# Nanobody substitutions against 50S ribosomal protein L29

Target, 50S ribosomal protein L29 from Bacteria candidate phyla: MADGILSLQELERSRRQHIRELKLIERMTDEQFEIFKKNFSLGVCDPKIRRREAIEVLKSMILTNLSLQRQKETQSG

Starting nanobody (VHH): QVQLQESGGGLVEAGGSLRLSCLGSGLASLLRYYGWFRQAPGKEREFVASISLNVGIINYADSVKGRFTISRDNAKNTVYLQMSSLKPEDTAVYYCAGADVLSRQVWGQGTQVTVSS

A model of the two together, with the target as the first chain:
Amino acid sequence: MADGILSLQELERSRRQHIRELKLIERMTDEQFEIFKKNFSLGVCDPKIRRREAIEVLKSMILTNLSLQRQKETQSG
Amino acid sequence: QVQLQESGGGLVEAGGSLRLSCLGSGLASLLRYYGWFRQAPGKEREFVASISLNVGIINYADSVKGRFTISRDNAKNTVYLQMSSLKPEDTAVYYCAGADVLSRQVWGQGTQVTVSS
Repeated sequence: MADGILSLQELERSRRQHIRELKLIERMTDEQFEIFKKNFSLGVCDPKIRRREAIEVLKSMILTNLSLQRQKETQSG
Repeated sequence: QVQLQESGGGLVEAGGSLRLSCLGSGLASLLRYYGWFRQAPGKEREFVASISLNVGIINYADSVKGRFTISRDNAKNTVYLQMSSLKPEDTAVYYCAGADVLSRQVWGQGTQVTVSS
């Protein structure tokens, strides 16, 4: 972890997890989401987050992740 | 590393106001969520307020709506909690928490707020 805080491997792993969460949440009802979010990391930080808001946050995090990956690939050459 | 440091706690009379600050350092620019939580002695930690940095989502606990305001100074990596109309039941240690773009969480060490009647 000391040298790989934003390694390409960590970026990819986290992005894949966020995409999986997004697909699950998109198929849930709002009632199912209220149960699901107790174990969802954004729910811990914001226990009042609504399902549509969580979708927006996840999409934003995925886009930011991709931007960081492109920056890192450009710096590597 | 991301580190969070709270400040601005203290003793204040009921009806008073106080502003808490949460300063992010290190890789704090990766944070995408900030939250304020509080814990009174003998009670579980409870949510107070949160702000999403990219999408602008703000939420409050029902017990603080209309009295507390969360805000952010993006240039300083600082999030604030403006507390007004303080009550003795607001007495607690207040914690700042954050989540980064990889959903990794970080917590500050807390600042004491004491509201006397």

The site includes a target loop, D46 to I49, and several helical stretches. Binder Y33, S50 and N59 hydrogen-bond to target D46, while framework residues F47 and D62 meet target K48. CDR2 also lies along the target helix from E53 to T64, and CDR3 reaches target L11, H18, S41 and L68, among others. Numbering is sequential along each chain and follows no antibody scheme.

All structures and outcomes here are computed, and none has been confirmed by experiment. Each round starts from the best design so far, called the template, and is compared with it.

## Round 1: L30V + V101T

L30V + V101T gives a large predicted loss. In the template, binder L30 rests against target L6, and V101 against target T64, N65 and L68. Shortening one side chain and making the other polar may weaken these contacts, but the variant cannot be placed reliably, so the cause is uncertain.

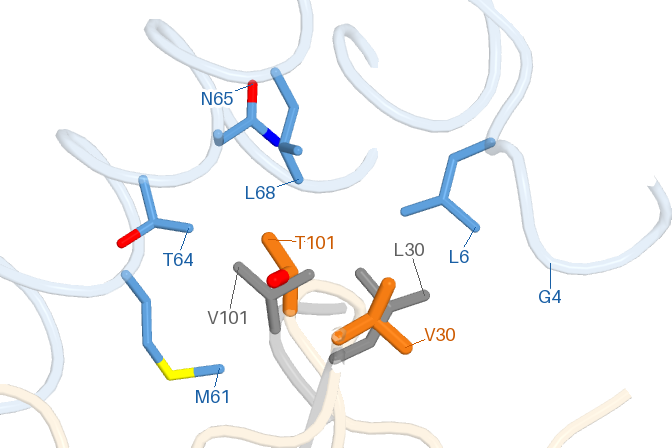
L30V and V101T near target L6, T64, N65 and L68, with old side chains gray, new ones orange and target residues blue. Dashes in these pictures mark polar contacts in a single prediction; the description keeps to bonds found in a majority of the models.

## Round 2: L27R + N59S

L27R + N59S underperforms in silico. Binder L27 only grazes target I5, whereas arginine hydrogen-bonds to the backbone of target G4. Serine at 59 keeps the hydrogen bond to target D46 but gives up asparagine's packing against D46 and K48. Binder F47 also loses target K48, and Q105 loses target C45. Thinner packing around the loop may outweigh the new bond.

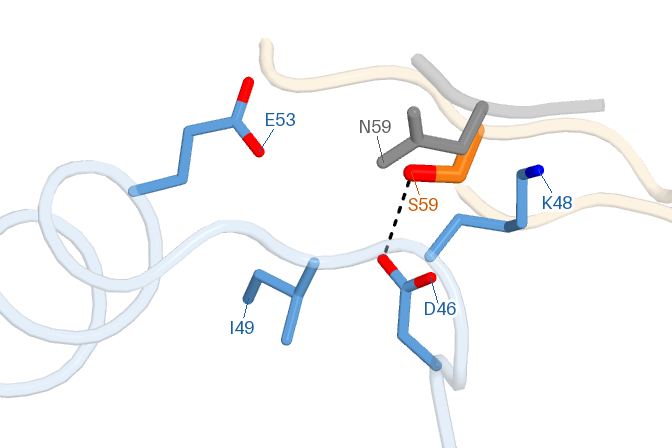
N59S beside target D46, K48, I49 and E53.

## Round 3: N59D + G98N + Q105F

With N59D + G98N + Q105F, the nanobody is far less likely to bind, by the model. No dependable complex emerges. Aspartate would put a negative charge beside target D46, the partner of binder N59. The other substitutions add bulk near target C45, so either repulsion or crowding could contribute.

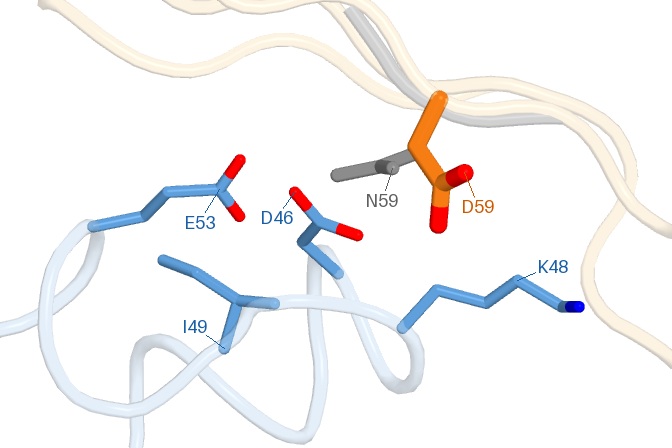
N59D laid onto the template's pose, with target D46, K48 and E53.

## Round 4: L30G + L102I

The predicted effect of L30G + L102I is strongly negative, and the binding geometry is unresolved. Glycine removes the side chain that covers target L6. Isoleucine branches closer to the backbone than binder L102 and may fit less well against target L11 and S14.

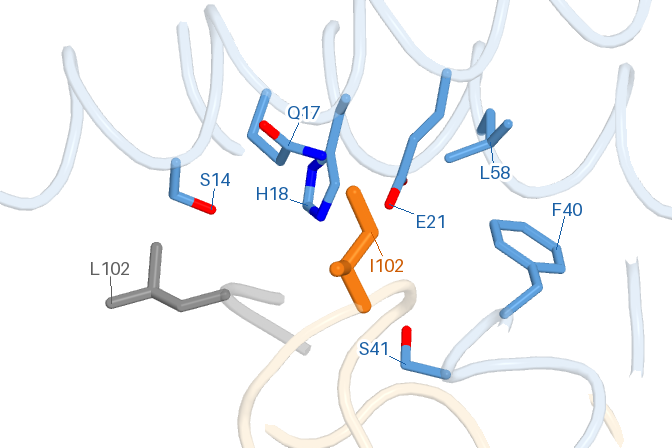
L102I overlaid on the template's pose, near target S14, H18 and S41.

## Round 5: R32T + V101I

R32T + V101I performs about the same in silico, and the template stays. Binder position 32 remains marginal, brushing target M61 instead of T64. Isoleucine at 101 lies against target M61 and T64, where valine meets T64, N65 and L68, and binder N54 loses its hydrogen bond to T64. This looks like an exchange of comparable contacts.

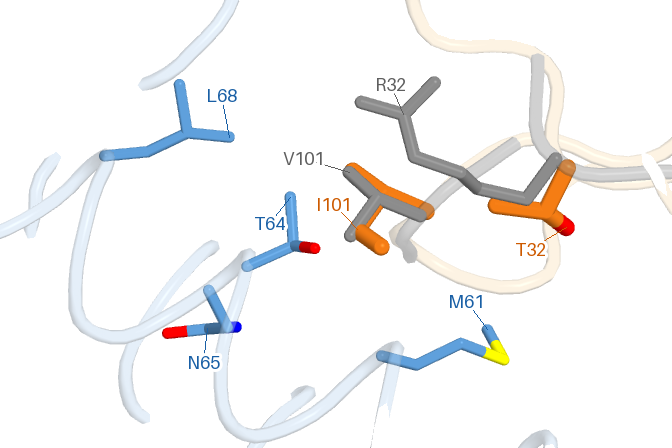
R32T and V101I with target M61, T64, N65 and L68.

## Round 6: V55A + S103R

V55A + S103R underperforms badly in silico, leaving no trustworthy structure. Alanine trims the side chain that meets target E56. Binder S103 hydrogen-bonds to target H18 and S41, and a long, charged arginine may not fit in the same space.

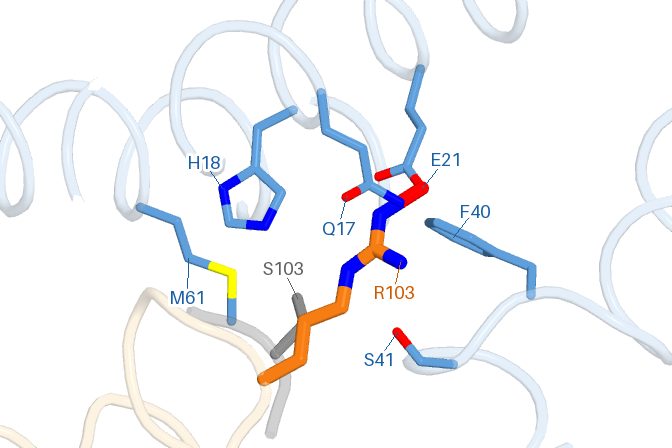
S103R among target Q17, H18, E21 and S41.

## Round 7: V101Y + S103Y

For V101Y + S103Y, the predicted loss is large. Aromatic rings replace the compact valine against target T64, N65 and L68 and the serine bonded to target H18 and S41. Crowding is plausible at either position, though the model offers no reliable arrangement in which to check it.

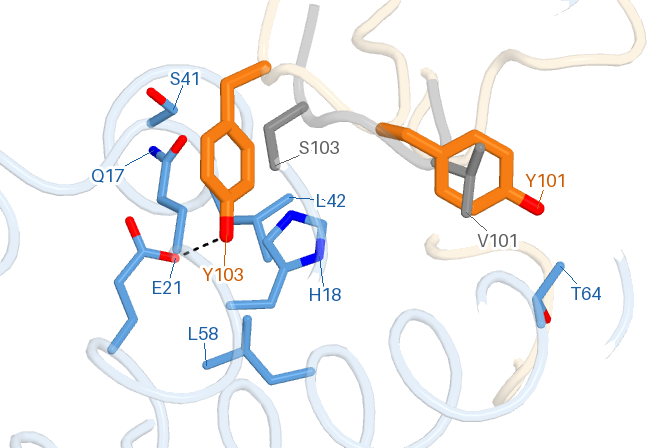
V101Y and S103Y with target H18, S41, L42 and T64.

## Round 8: S52L + G98V

S52L + G98V makes binding much less likely, by the model, which cannot settle on a placement. Binder S52 has only slight contact with target V57, as G98 does with target C45, so the old contacts explain little. Replacing glycine may restrict the backbone at the base of CDR3, but that effect is not isolated.

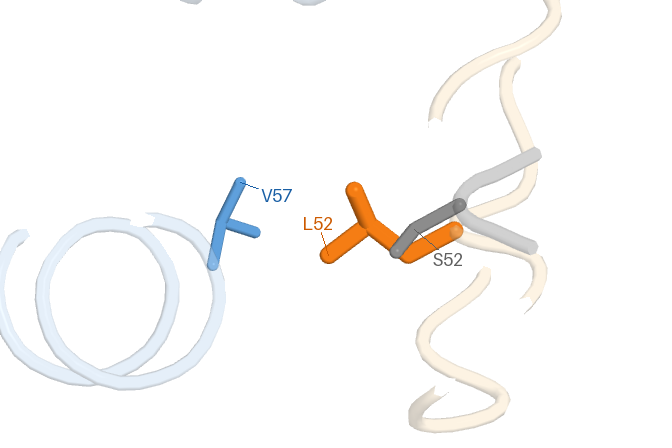
S52L next to target V57.

## Round 9: L30F + I57Y

L30F + I57Y has a negative predicted effect. Phenylalanine keeps target L6 and also reaches L68. Tyrosine keeps target E53 and adds packing and a hydrogen bond with E56, while binder Y33 picks up target C45. These contacts do not explain the loss, and show that a more extensive interface need not fare better.

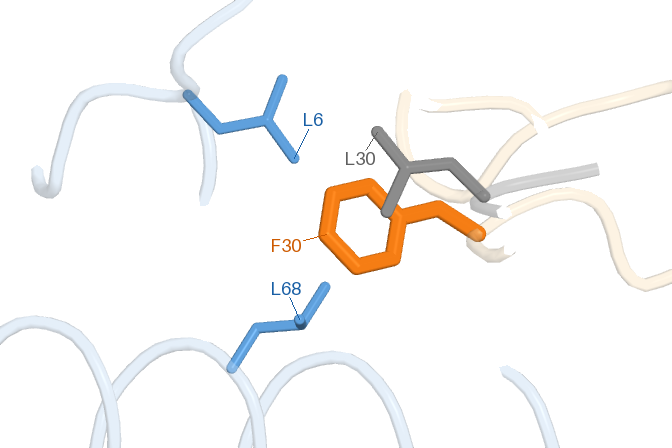
L30F with target L6 and L68.

## Round 10: R32I + I57V

R32I + I57V leaves the prediction essentially unchanged and is not carried forward. Where arginine skims target T64, isoleucine settles against the nonpolar side chain of target M61. Valine at binder position 57 still meets target E53, and binder V55 gains contact with target V57, all without a net benefit.

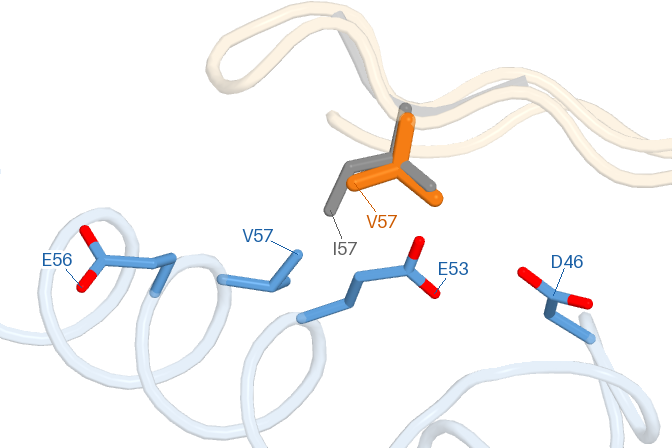
Binder I57V near target D46, E53, E56 and V57.

## Round 11: Y33K + S50I + N59Y

Y33K + S50I + N59Y brings a steep predicted loss, with no credible bound structure. All the replaced residues pack against and hydrogen-bond to target D46. Isoleucine has no side-chain donor, and lysine and tyrosine place theirs differently, so the arrangement around this carboxylate probably breaks down despite lysine's complementary charge.

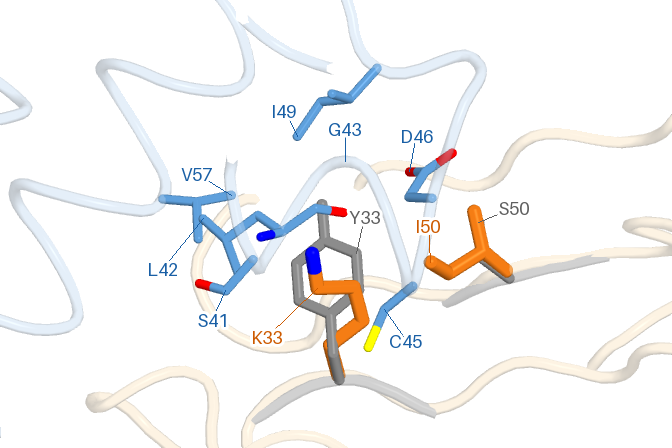
Y33K and S50I laid onto the template's pose, with target L42, C45, D46 and V57.

## Round 12: V55P + L102I

With V55P + L102I, the predicted effect is strongly negative and the nanobody's placement is uncertain. Proline may distort CDR2 where valine meets target E56. L102I again alters the residue facing target L11 and S14, but as in round 4, its share of the loss cannot be separated out.

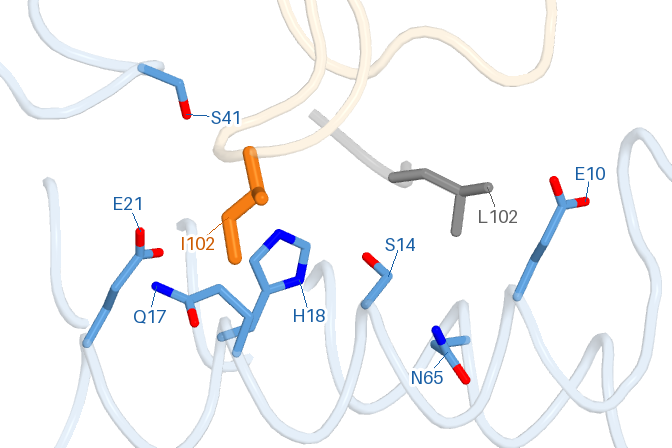
L102I overlaid on the template's pose, near target E10, S14 and H18.

## Round 13: R32V + A99S

R32V + A99S outperforms the template in silico and replaces it. Valine rests on target M61, where arginine has only a glancing contact with T64. Alanine at 99 hardly reaches target C45, but serine fits against target G43 and V44 and hydrogen-bonds to the G43 backbone.

Elsewhere, binder V55 gains target V57, and the backbone of binder Y60 bonds to target K48. Binder N54 loses its bonds to target S60 and T64, and Q105 leaves target C45. Since similar M61 packing accompanies no gain in round 10, the serine hydroxyl is a plausible contributor, though neither substitution is tested alone.

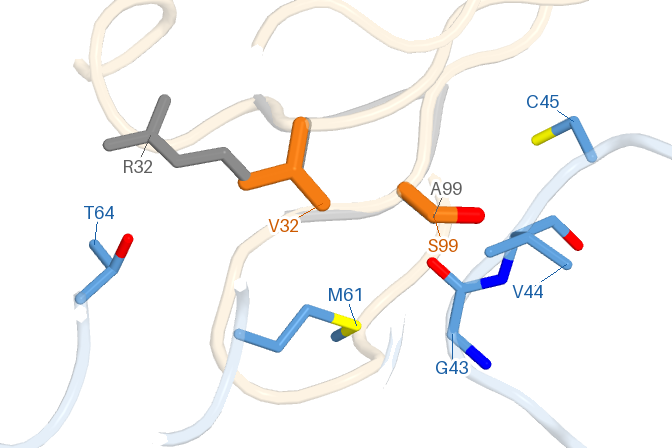
R32V and A99S with target G43, V44, C45 and M61.

## Round 14: S99G + V101I + L102D

S99G + V101I + L102D is far less likely to bind, by the model, and yields no convincing complex. Glycine removes the hydroxyl that bonds to target G43, and isoleucine enlarges the residue on target M61 and T64. Aspartate puts a charge where leucine meets target L6, L11 and S14, probably a poor match for that largely nonpolar patch.

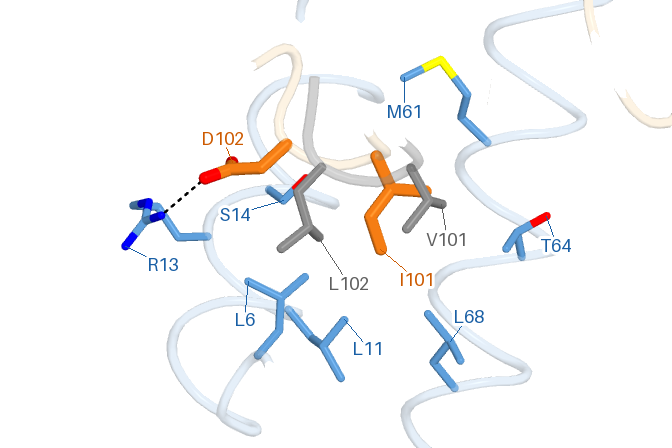
V101I and L102D with target L6, L11, S14, M61 and T64.

## Round 15: Y34I + V101I

Y34I + V101I produces a predicted gain, and both substitutions join the template. Binder I101 covers target M61 and T64, as valine does by this stage. Position 34 goes from a faint contact with target C45 to no persistent contact, while binder N54 regains its hydrogen bond to target S60 and packs there. The substituted residues' own contacts do not explain the gain, which may reflect a shift in how the loops sit.

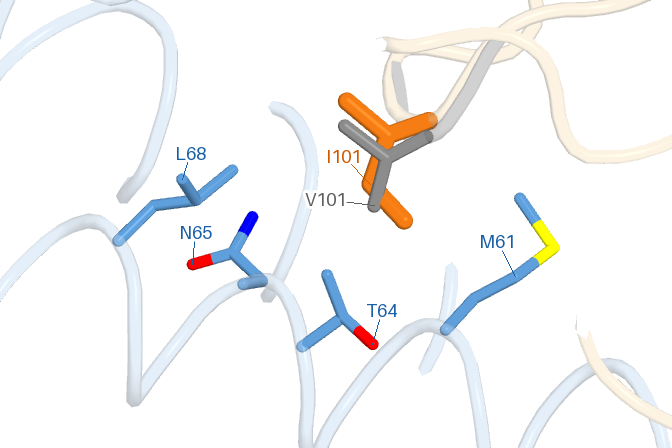
V101I beside target M61, T64, N65 and L68.

## Round 16: S52W + N54R + S103V

The predicted effect of S52W + N54R + S103V is positive, and this variant becomes the template. Serine at 52 scarcely reaches target V57, whereas tryptophan spans target L42, C45, D46, I49 and V57 and hydrogen-bonds to D46. Its broad ring and NH donor seem suited to a nonpolar surface beside a carboxylate.

Binder Y33 gives up target L42 and D46 and bonds to the C45 backbone instead. Binder F47 gains target D46, and I57 gains target E56. Arginine at 54 trades the bond to target S60 for packing on T64, and valine at 103 touches target S41 without serine's bonds to H18 and S41. Tryptophan makes the most visible change, but the gain belongs to the combination.

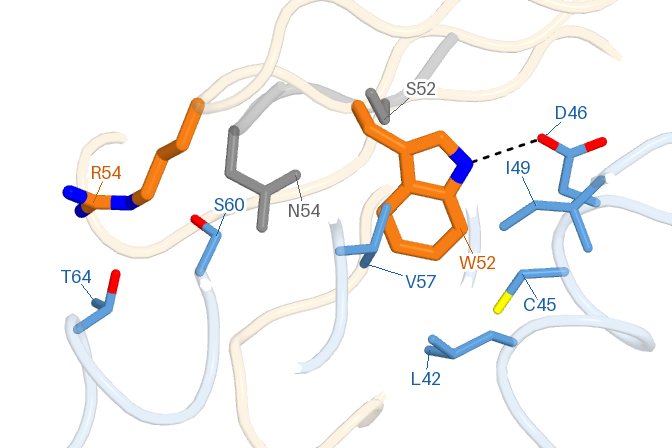
S52W and N54R with target L42, D46, I49, V57 and T64.

## Round 17: Y33R + I57P + I101L

Y33R + I57P + I101L underperforms by a wide margin in silico. Arginine stays against target C45 but lacks tyrosine's bond to its backbone. Proline keeps target E53 and swaps E56 for V57, while leucine keeps target T64 and N65 and swaps L68 for M61.

Binder S50 also loses its bond to target D46, and W52 loses target C45. Weaker anchoring at the loop may outweigh the new packing of binder V55 on target V57 and of V103 on target L42.

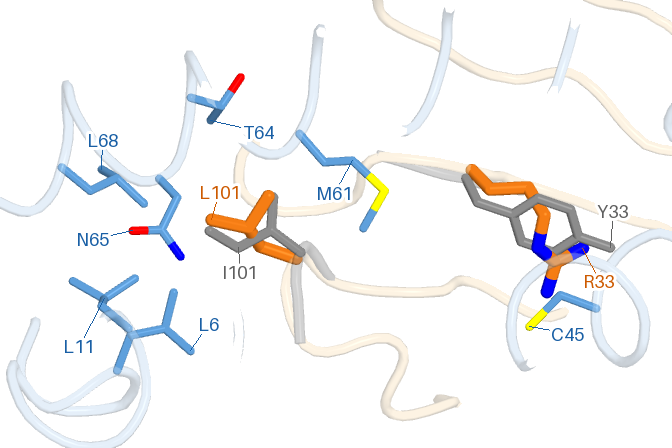
Y33R and I101L with target C45, M61, T64, N65 and L68.

## The final design

The best design is the template from round 16, carrying R32V + Y34I + S52W + N54R + A99S + V101I + S103V. By the model, it is far more likely to bind than the starting nanobody, and its interface is predicted with confidence.

Final sequence: QVQLQESGGGLVEAGGSLRLSCLGSGLASLLVYIGWFRQAPGKEREFVASIWLRVGIINYADSVKGRFTISRDNAKNTVYLQMSSLKPEDTAVYYCAGSDILVRQVWGQGTQVTVSS

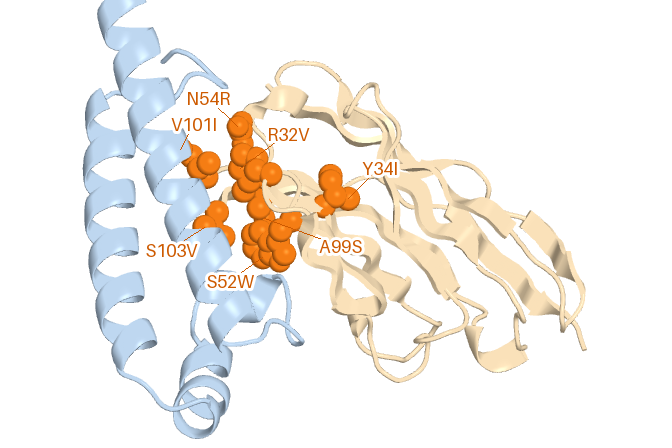
The final complex, with the target pale blue, the binder pale orange and side chains that differ from the start as orange spheres.

## What this target wants from a binder

The predictions favor a close fit around target C45 to K48. Neutral donors at binder S50, W52 and N59 bond to target D46, with tryptophan also covering the neighboring nonpolar surface. Binder Y33 bonds to the target C45 backbone, F47 lies along the loop, and acidic D62 forms a salt bridge with target K48.

Elsewhere they favor moderately sized aliphatic side chains: binder V55 and I57 along target E53 and E56, I101 on target T64, N65 and L68, L102 on target L6 and E10, and V103 on target S41. Valine at 32, isoleucine at 34, arginine at 54 and serine at 99 also belong to favored combinations.

They disfavor combinations with charge at binder 33, 59 or 102, proline at 55 or 57, bulky residues at 103, or replacements of L30, G98 or L102. Every round changes several residues, so these preferences depend on context: V101I appears in a neutral round, a large predicted loss and a predicted gain.